The target is the bacterial 5-oxoprolinase subunit PxpB.

Target sequence: MNQYELTYKPFGTSAILVEWPSKIDENIIQDIVAFENSMEKGKGILDTVIAYNSLTIRYDHKIDYKSEVAKLKEQYKAKNKPAEQNSKCWQIPVCYDTEFGLDLTEIAETKKLSVEKVIELHTNPSYLIYFLGFQPGFLYLGGLDDQIHTPRRASPRLRVAKGSVGIGGAQTGVYPQQTSGGWNILGKSPINFFDITKEQPCFAKAGDRIQFVSIDRETFHEIAAEEEKGNYELKFQSL

Starting binder sequence: MKLSEKEKELLPEIAEVMNRPFTILHIAFWDIYRKAVKEGNEKGLEKLYDIQGEQEEIFADMFSELKKKQKQ

The two are predicted to dock like this:
């Protein structure tokens, strides 16, 4: 039901950048997702990219910009998204044992919290996925409790394991692949956030939510084994 | 990094600029990723992941800063 004043800008000859009011806001992301969902990919639309407060629409052909913008404006006005929501809250298993949570005890000491309280603060929220990053499987999340906001490490690690769960500033998330990285590591998730061999390579979409679920080491290895076989079904709650 | 109150007032204008550079990187990195996967270039993928990870943390910092600044 929210209608915003949108701006439309050329993006090369085969794409249009659509921008909402200049702020990072849950209602704006929901409106972006609703507009994106009103489009049929594969009927001249190659792909869409959500970023911050924008939606970029990529076409498989050169477009007539003025004509296409007029169509988009009509589609936006006609957009009506009540209980569309097949949005999901994905239950992301995380093992917070110290062999995985390399920085967990240091964070707890610095924040003057127990390790158990840090885990509680990290698992309690339902994190909104604002959009997907340019790293396959990376999720931009909102909702990290202020008590555990922790600046990135001054000296990044050369190898942060795939599946590492961390905090960088006010951001939390999961390393979808092994990389160098400066986030403070709380634990590790055994699931793949991106798998090109699957029908749907990433389970998550902008507008979905995630919640971290603490698991023990035995459960971590059981899920990891099932994930490697392609047999693990990630749990979710419908929203 | 600490910003003056005047510098913080520029964050909304910076956010308007961030959509295009993020989208450009998103498209370019995904194109490179798909090519590397198709060719079985595992060493290229490892280098790509490091570059992406480093850049993504910067964009994630900016996202958090802008979100905090816009909280009223």
């Amino acid at each position: 039901m929210n209608q915003y004043e949108l701006t439309y800008k050329p993006f090369g000859t085969s794409a249009i950048l659509v921008e909402w009011p200049s702020k990072i806001d849950e209602n704006i992301i929901q409106d972006i997702v609703a507009f994106e969902n009103s489009m049929e990919k594969g009927k001249g639309i190659l792909d869409t990219v959500i970023a911050y407060n924008s939606l970029t629409i990529r076409y498989d052909h050169k477009i007539d910009y003025k004509s296409e913008v007029a169509k988009l404006k009509e589609q936006y006005k006609a957009k009506n998204k009540p209980a569309e929501q097949n949005s999901k809250c994905w239950q992301i298993p995380v093992c917070y044992d110290t062999e995985f949570g390399l920085d967990l005890t240091e964070i707890a000491e610095t924040k003057k919290l127990s390790v158990e309280k840090v885990i509680e603060l990290h698992t309690n929220p339902s994190y909104l996925i604002y959009f997907l990053g340019f790293q396959p499987g990376f999720l931009y999340l909102g909702g990290l409790d202020d008590q555990i906001h922790t600046p990135r490490r001054a000296s990044p690690r050369l190898r942060v394991a795939k599946g590492s769960v961390g905090i960088g500033g006010a951001q939390t998330g999961v390393y979808p692949q092994q990389t160098s990285g400066g986030w403070n590591i709380l634990g590790k998730s055994p699931i793949n956030f991106f798998d090109i061999t699957k029908e749907q390579p990433c389970f998550a979409k902008a507008g979905d939510r995630i919640q971290f679920v603490s698991i023990d080491r035995e459960t971590f290895h059981e899920i990891a084994a099932e994930e490697e076989k392609g047999n693990y079904e990630l749990k979710f709650q419908s929203l | 990094m600490k910003l003056s109150e005047k510098e913080k007032e520029l964050l909304p204008e910076i956010a308007e600029v961030m959509n295009r550079p993020f989208t450009i990187l998103h498209i370019a990195f995904w194109d490179i990723y798909r090519k590397a996967v198709k060719e079985g270039n595992e060493k290229g993928l490892e280098k790509l992941y490091d570059i992406q990870g480093e850049q993504e943390e910067i964009f994630a910092d900016m996202f958090s800063e802008l979100k905090k600044k816009q909280k009223q």

All structures and binding effects described here are computed predictions, not measurements, and may be mistaken.

The first trial makes the binder mutations Ile24→Thr + Glu56→Gln. Ile24 rests against the target's Phe11, while Glu56 hydrogen-bonds to target Tyr140 and to the backbone of the Phe134–Gln135 loop. Predicted binding is greatly reduced. Thr24 only grazes Phe11, and Gln56 keeps the loop bonds but loses the side-chain bond to Tyr140. The smaller hydrophobic surface, the missing charge or both may be responsible.

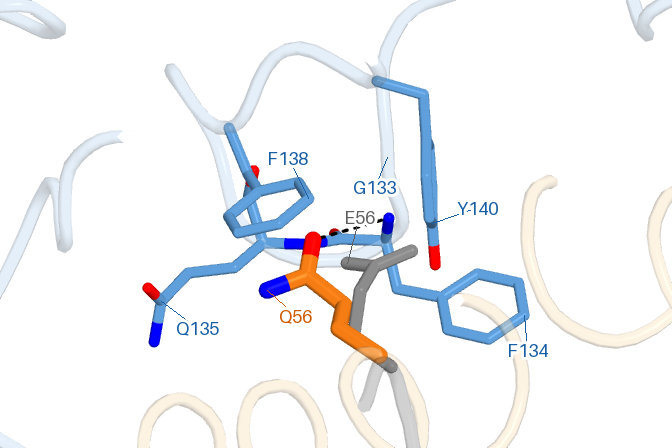
Glu56→Gln beside target Phe134, Gln135 and Tyr140, with the old side chain gray, the new one orange and target residues blue. These views use one predicted model apiece and draw its polar contacts as dashes; some don't hold up in repeat predictions, and the text doesn't count them.

In trial 2, His26→Ile + Lys67→Tyr replaces a histidine touching target Val49 and Phe134 and a lysine touching target Ile24 and Tyr130. The design ranks far lower. Both new residues add contacts, but binder Asn19 loses hydrogen bonds to target Asn53 and Ser54, so the local gains may disturb the fit elsewhere.

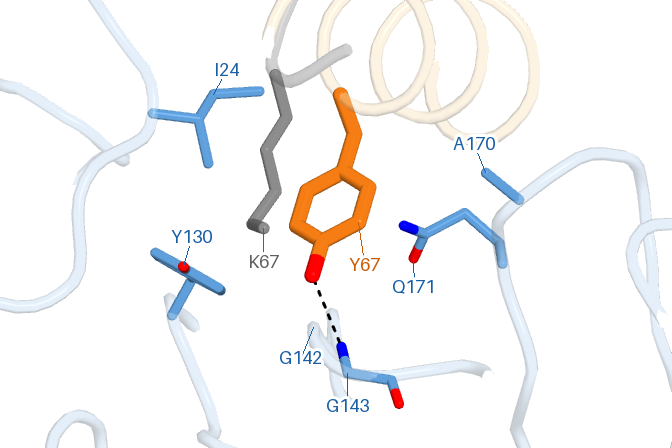
Lys67→Tyr with target Ile24, Tyr130, Gly142 and Gly143.

Trial 3, Phe29→Leu + Glu56→Arg, alters two residues that contact the target's Phe134. It is predicted to be severely damaging. No reliable bound arrangement emerges, although a long cation plausibly suits a site poorly where an acid has been accepting backbone hydrogen bonds.

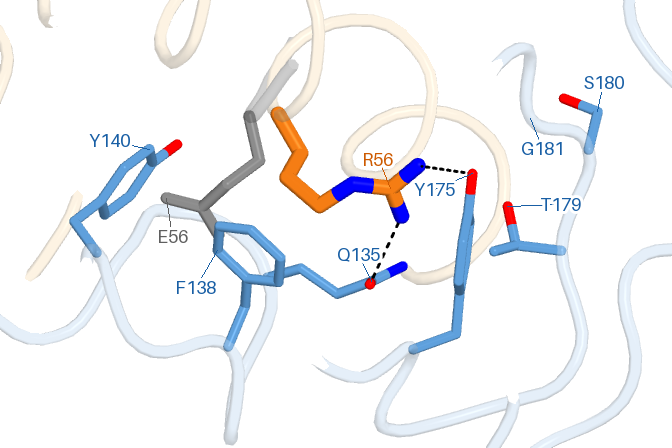
Glu56→Arg near target Gln135, Phe138, Tyr140 and Tyr175.

Tyr49→Trp + Glu57→Arg follows in trial 4. Tyr49 lies against target Gln177, and Glu57 forms a salt bridge with target Arg152 and hydrogen bonds to Tyr175 and the Gly182 backbone. The pair comes out behind in the prediction. Trp49 makes broader contact, but Arg57 gives up those polar interactions and sets a positive charge beside Arg152, the likelier cause.

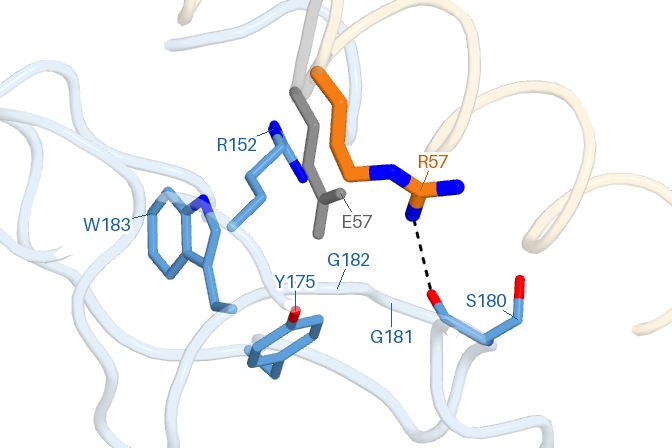
Glu57→Arg with target Arg152, Tyr175 and Ser180.

Trial 5 combines Ala15→Ile, at a position with no stable target contact, and Glu56→Asp, at the acid bonded to the target's Phe134 loop. Predicted binding is improved, and the design becomes the baseline. Ile15 reaches target Lys23, Ile24 and Tyr52, while Asp56 preserves the bonds to the loop and Tyr140. A shorter acid may fit more snugly, though the two contributions cannot be separated.

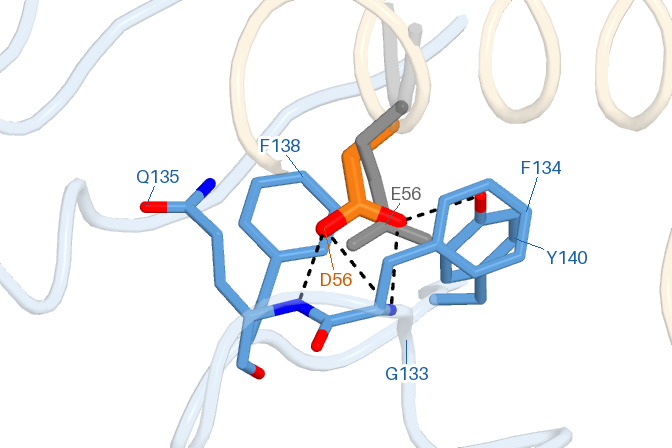
Glu56→Asp with target Gly133, Phe134, Gln135 and Tyr140.

In trial 6, Glu16→Asp + Met18→Arg changes the salt-bridge partner of target Lys9 and a methionine lying on target Tyr52. The result ranks far below the baseline. Asp16 makes no lasting contact, and Arg18 merely brushes target Ser22. Losing both an ion pair and a hydrophobic contact probably loosens this part of the first helix.

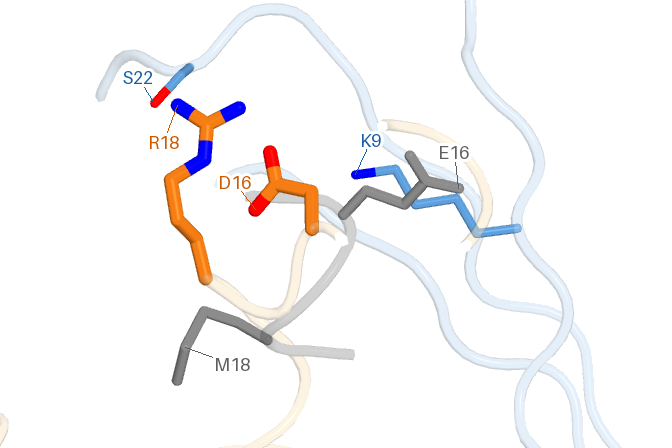
Glu16→Asp + Met18→Arg near target Lys9 and Ser22, with the old binder laid onto the new pose.

Trial 7 tests Ile15→Leu + Phe63→Ile. Ile15 touches target Lys23, Ile24 and Tyr52, and Phe63 sits among target Ile24, Tyr52, Tyr130, Phe131 and Tyr140. Predicted binding is sharply reduced. Leu15 makes only glancing contacts, and Ile63 retains just Ile24 and Tyr52, suggesting that it is too small for this aromatic pocket.

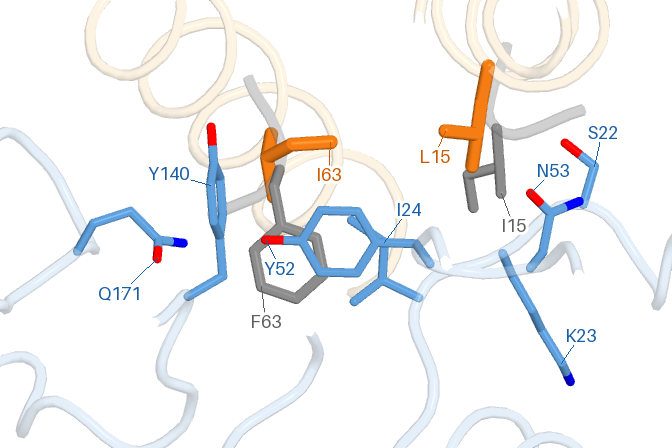
Phe63→Ile + Ile15→Leu with target Lys23, Ile24, Tyr52 and Tyr140.

Both residues changed in trial 8, Leu25→Phe + Phe29→Met, lean on the target's Phe134. This variant ranks lower. Each replacement still touches Phe134, so the local contacts offer no clear explanation.

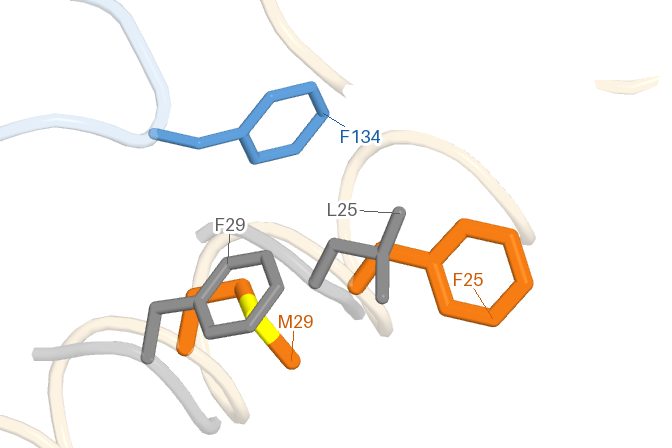
Leu25→Phe + Phe29→Met around target Phe134.

Trial 9 introduces Ile58→Glu + Phe59→Met, where Ile58 skims target Arg152 and Phe59 contacts target Phe134 and Tyr140. It falls behind in the prediction. Glu58 gains a salt bridge to Arg152, while Met59 exchanges Phe134 for target Tyr52. The new ion pair may not compensate for the lost aromatic packing.

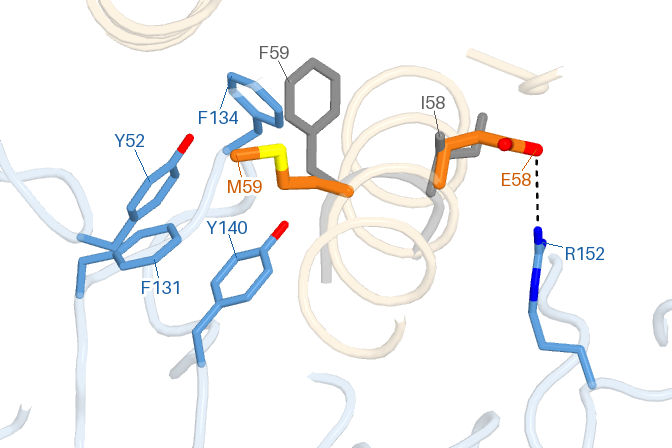
Phe59→Met + Ile58→Glu with target Tyr52, Phe134, Tyr140 and Arg152.

In trial 10, Met18→Ile + Asp56→Phe replaces the methionine on target Tyr52 and the acid bonded to the target's Phe134 loop. The pair is predicted to be highly damaging. Ile18 holds no consistent contact. Phe56 lies against target Gln135, Phe138 and Tyr175, but its ring cannot accept the loop's hydrogen bonds, which probably leaves backbone groups unsatisfied.

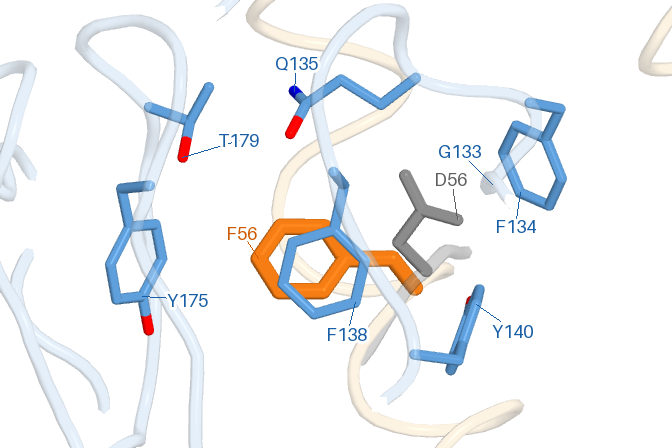
Asp56→Phe with target Phe134, Gln135, Phe138 and Tyr175.

Trial 11, Leu25→Glu + Leu66→Phe, changes one leucine resting on target Phe134 and another in faint contact with target Ile24 and Tyr52. The design ranks much lower. Phe66 packs more fully, but Glu25 places a charge against the Phe134 ring, where a hydrophobic neighbour is probably preferred.

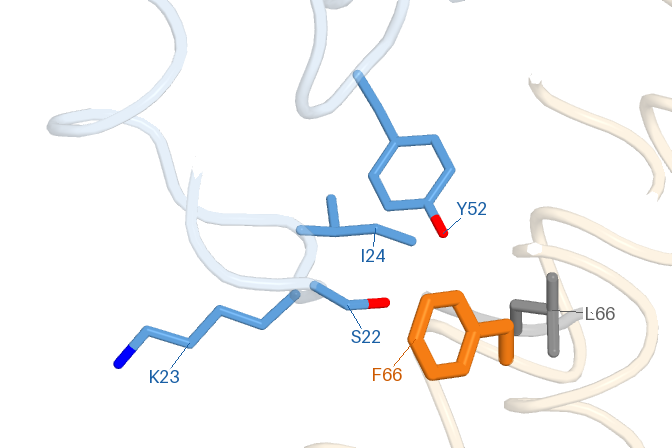
Leu66→Phe with target Lys23, Ile24 and Tyr52.

Asp61→Glu + Phe63→Met makes up trial 12. Asp61 lightly touches target Arg152, and Phe63 fills the aromatic pocket. Predicted binding is reduced. Glu61 remains marginal, while Met63 loses target Phe131 and Tyr140. As with isoleucine, a non-aromatic side chain appears to fill the pocket incompletely.

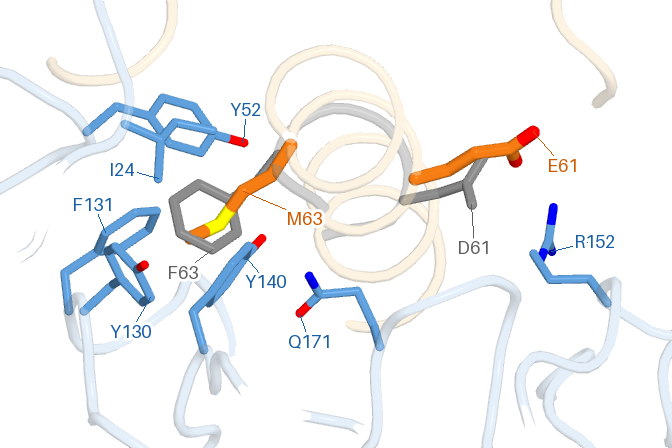
Phe63→Met + Asp61→Glu with target Tyr52, Tyr130, Phe131, Tyr140 and Arg152.

Trial 13 pairs Pro12→Asp, at a residue just reaching target Ser22, with Ile15→Val, at the one touching target Lys23, Ile24 and Tyr52. Predicted binding is essentially unchanged, and the baseline stays. Neither new residue keeps a contact, which suggests that the packing of Ile15 contributes little.

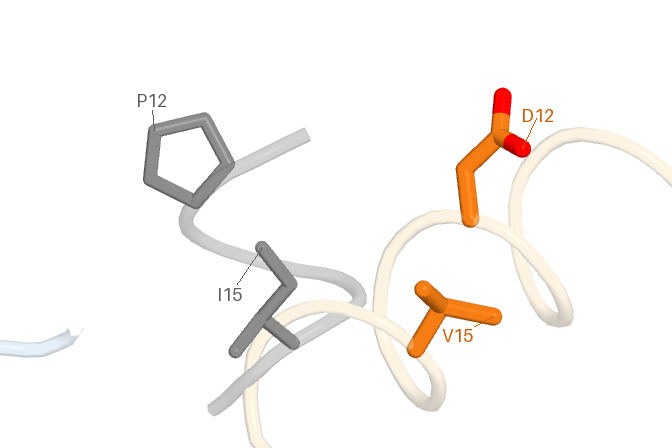
Ile15→Val + Pro12→Asp, with the old binder laid onto the new pose and no target residue close enough to draw.

In trial 14, Gln55→Thr + Asp56→Phe alters a glutamine lying on target Phe134 and the neighbouring loop-bonded acid. It comes out far behind in the prediction. Thr55 keeps its contact, whereas Phe56 again forfeits the loop hydrogen bonds. Two large losses sharing this mutation implicate it, although it is never tested alone.

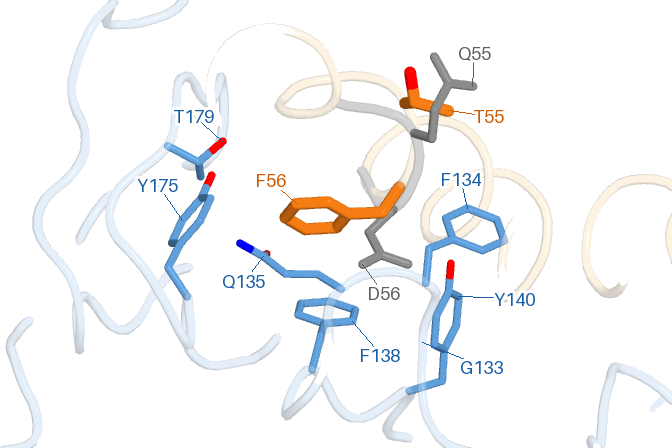
Asp56→Phe + Gln55→Thr with target Phe134, Gln135, Phe138 and Tyr175.

Trial 15 makes Gln52→Met + Gly53→Ser. Gln52 touches target Phe134 and Gln135 and bonds to the Phe134 backbone, while Gly53 scarcely meets Gln135. The pair is predicted to be advantageous and is carried into the baseline. Met52 gives up the hydrogen bond but extends to target Pro136, and Ser53 bonds to target Thr179 and the Ser180 backbone. Either may help, and replacing glycine could also steady the helix.

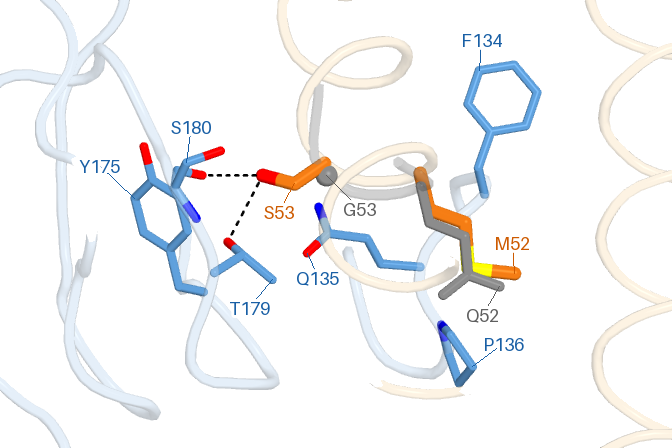
Gln52→Met + Gly53→Ser with target Phe134, Gln135, Pro136, Thr179 and Ser180.

Trial 16 applies Pro12→Asp + Glu16→Gln. In this baseline Pro12 has no regular partner, and Glu16 only brushes target Ser22 and Tyr52. The mutations are predicted to be tolerated, ranking about level, and are not kept. Asp12 stays free and Gln16 hydrogen-bonds to Ser22, consistent with a permissive edge of the interface.

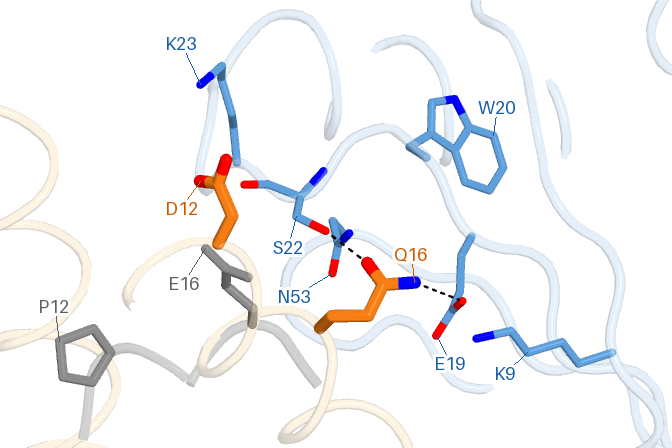
Glu16→Gln + Pro12→Asp near target Lys9, Glu19 and Ser22, with the old binder laid onto the new pose.

In trial 17, Ala60→Asp + Ser64→Ala changes an alanine against target Gln171 and a serine bonded to the backbone of target Ala170. Predicted binding is greatly reduced. Asp60 presses on target Tyr140 and Gln171 without a salt bridge, and Ala64 cannot make the serine's bond. Both a poorly accommodated charge and the missing hydroxyl could contribute.

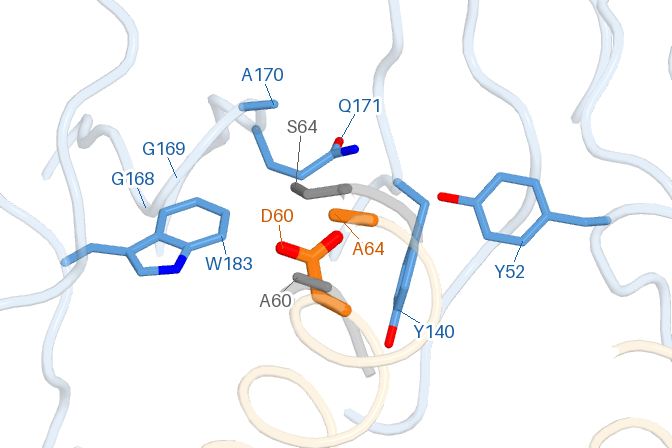
Ala60→Asp + Ser64→Ala with target Tyr140, Ala170 and Gln171.

The best design overall is that of trial 15, which ranks above the start and has a confidently predicted interface. It carries Ala15→Ile + Gln52→Met + Gly53→Ser + Glu56→Asp.

Final binder sequence: MKLSEKEKELLPEIIEVMNRPFTILHIAFWDIYRKAVKEGNEKGLEKLYDIMSEQDEIFADMFSELKKKQKQ

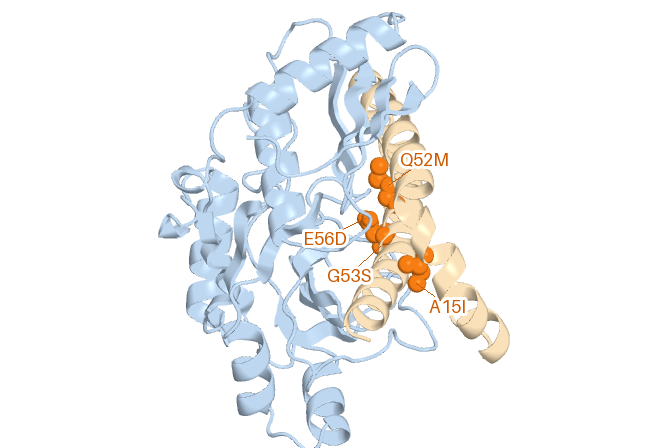
The final complex, with the target pale blue, the binder pale orange and the side chains that differ from the start as orange spheres.

Because every trial changes two residues, the preferences of this target are inferences. The predictions favor a binder that surrounds the target's Phe134 loop with hydrophobic side chains, including Leu25, Phe29, Met52 and Phe59, and meets its backbone with an acid at position 56, aspartate in the best design. They also favor an aromatic ring at binder position 63 for the pocket around target Tyr52 and Phe131, Met18 against Tyr52, and Glu57 opposite target Arg152. Small residues suit binder positions 53, 60 and 64, with serine hydroxyls at 53 and 64 bonding to the target backbone. Binder Phe22 and Trp30 also pack in the interface but are never varied, while positions 12, 15 and 16 appear more permissive.

The predictions argue against removing the acid at binder position 56, placing a positive charge at 57, introducing acids at 25 or 60, and replacing the rings at 29, 59 or 63 with aliphatic chains. Extra contacts alone do not ensure better predicted binding when they come at the expense of existing hydrogen bonds or aromatic packing.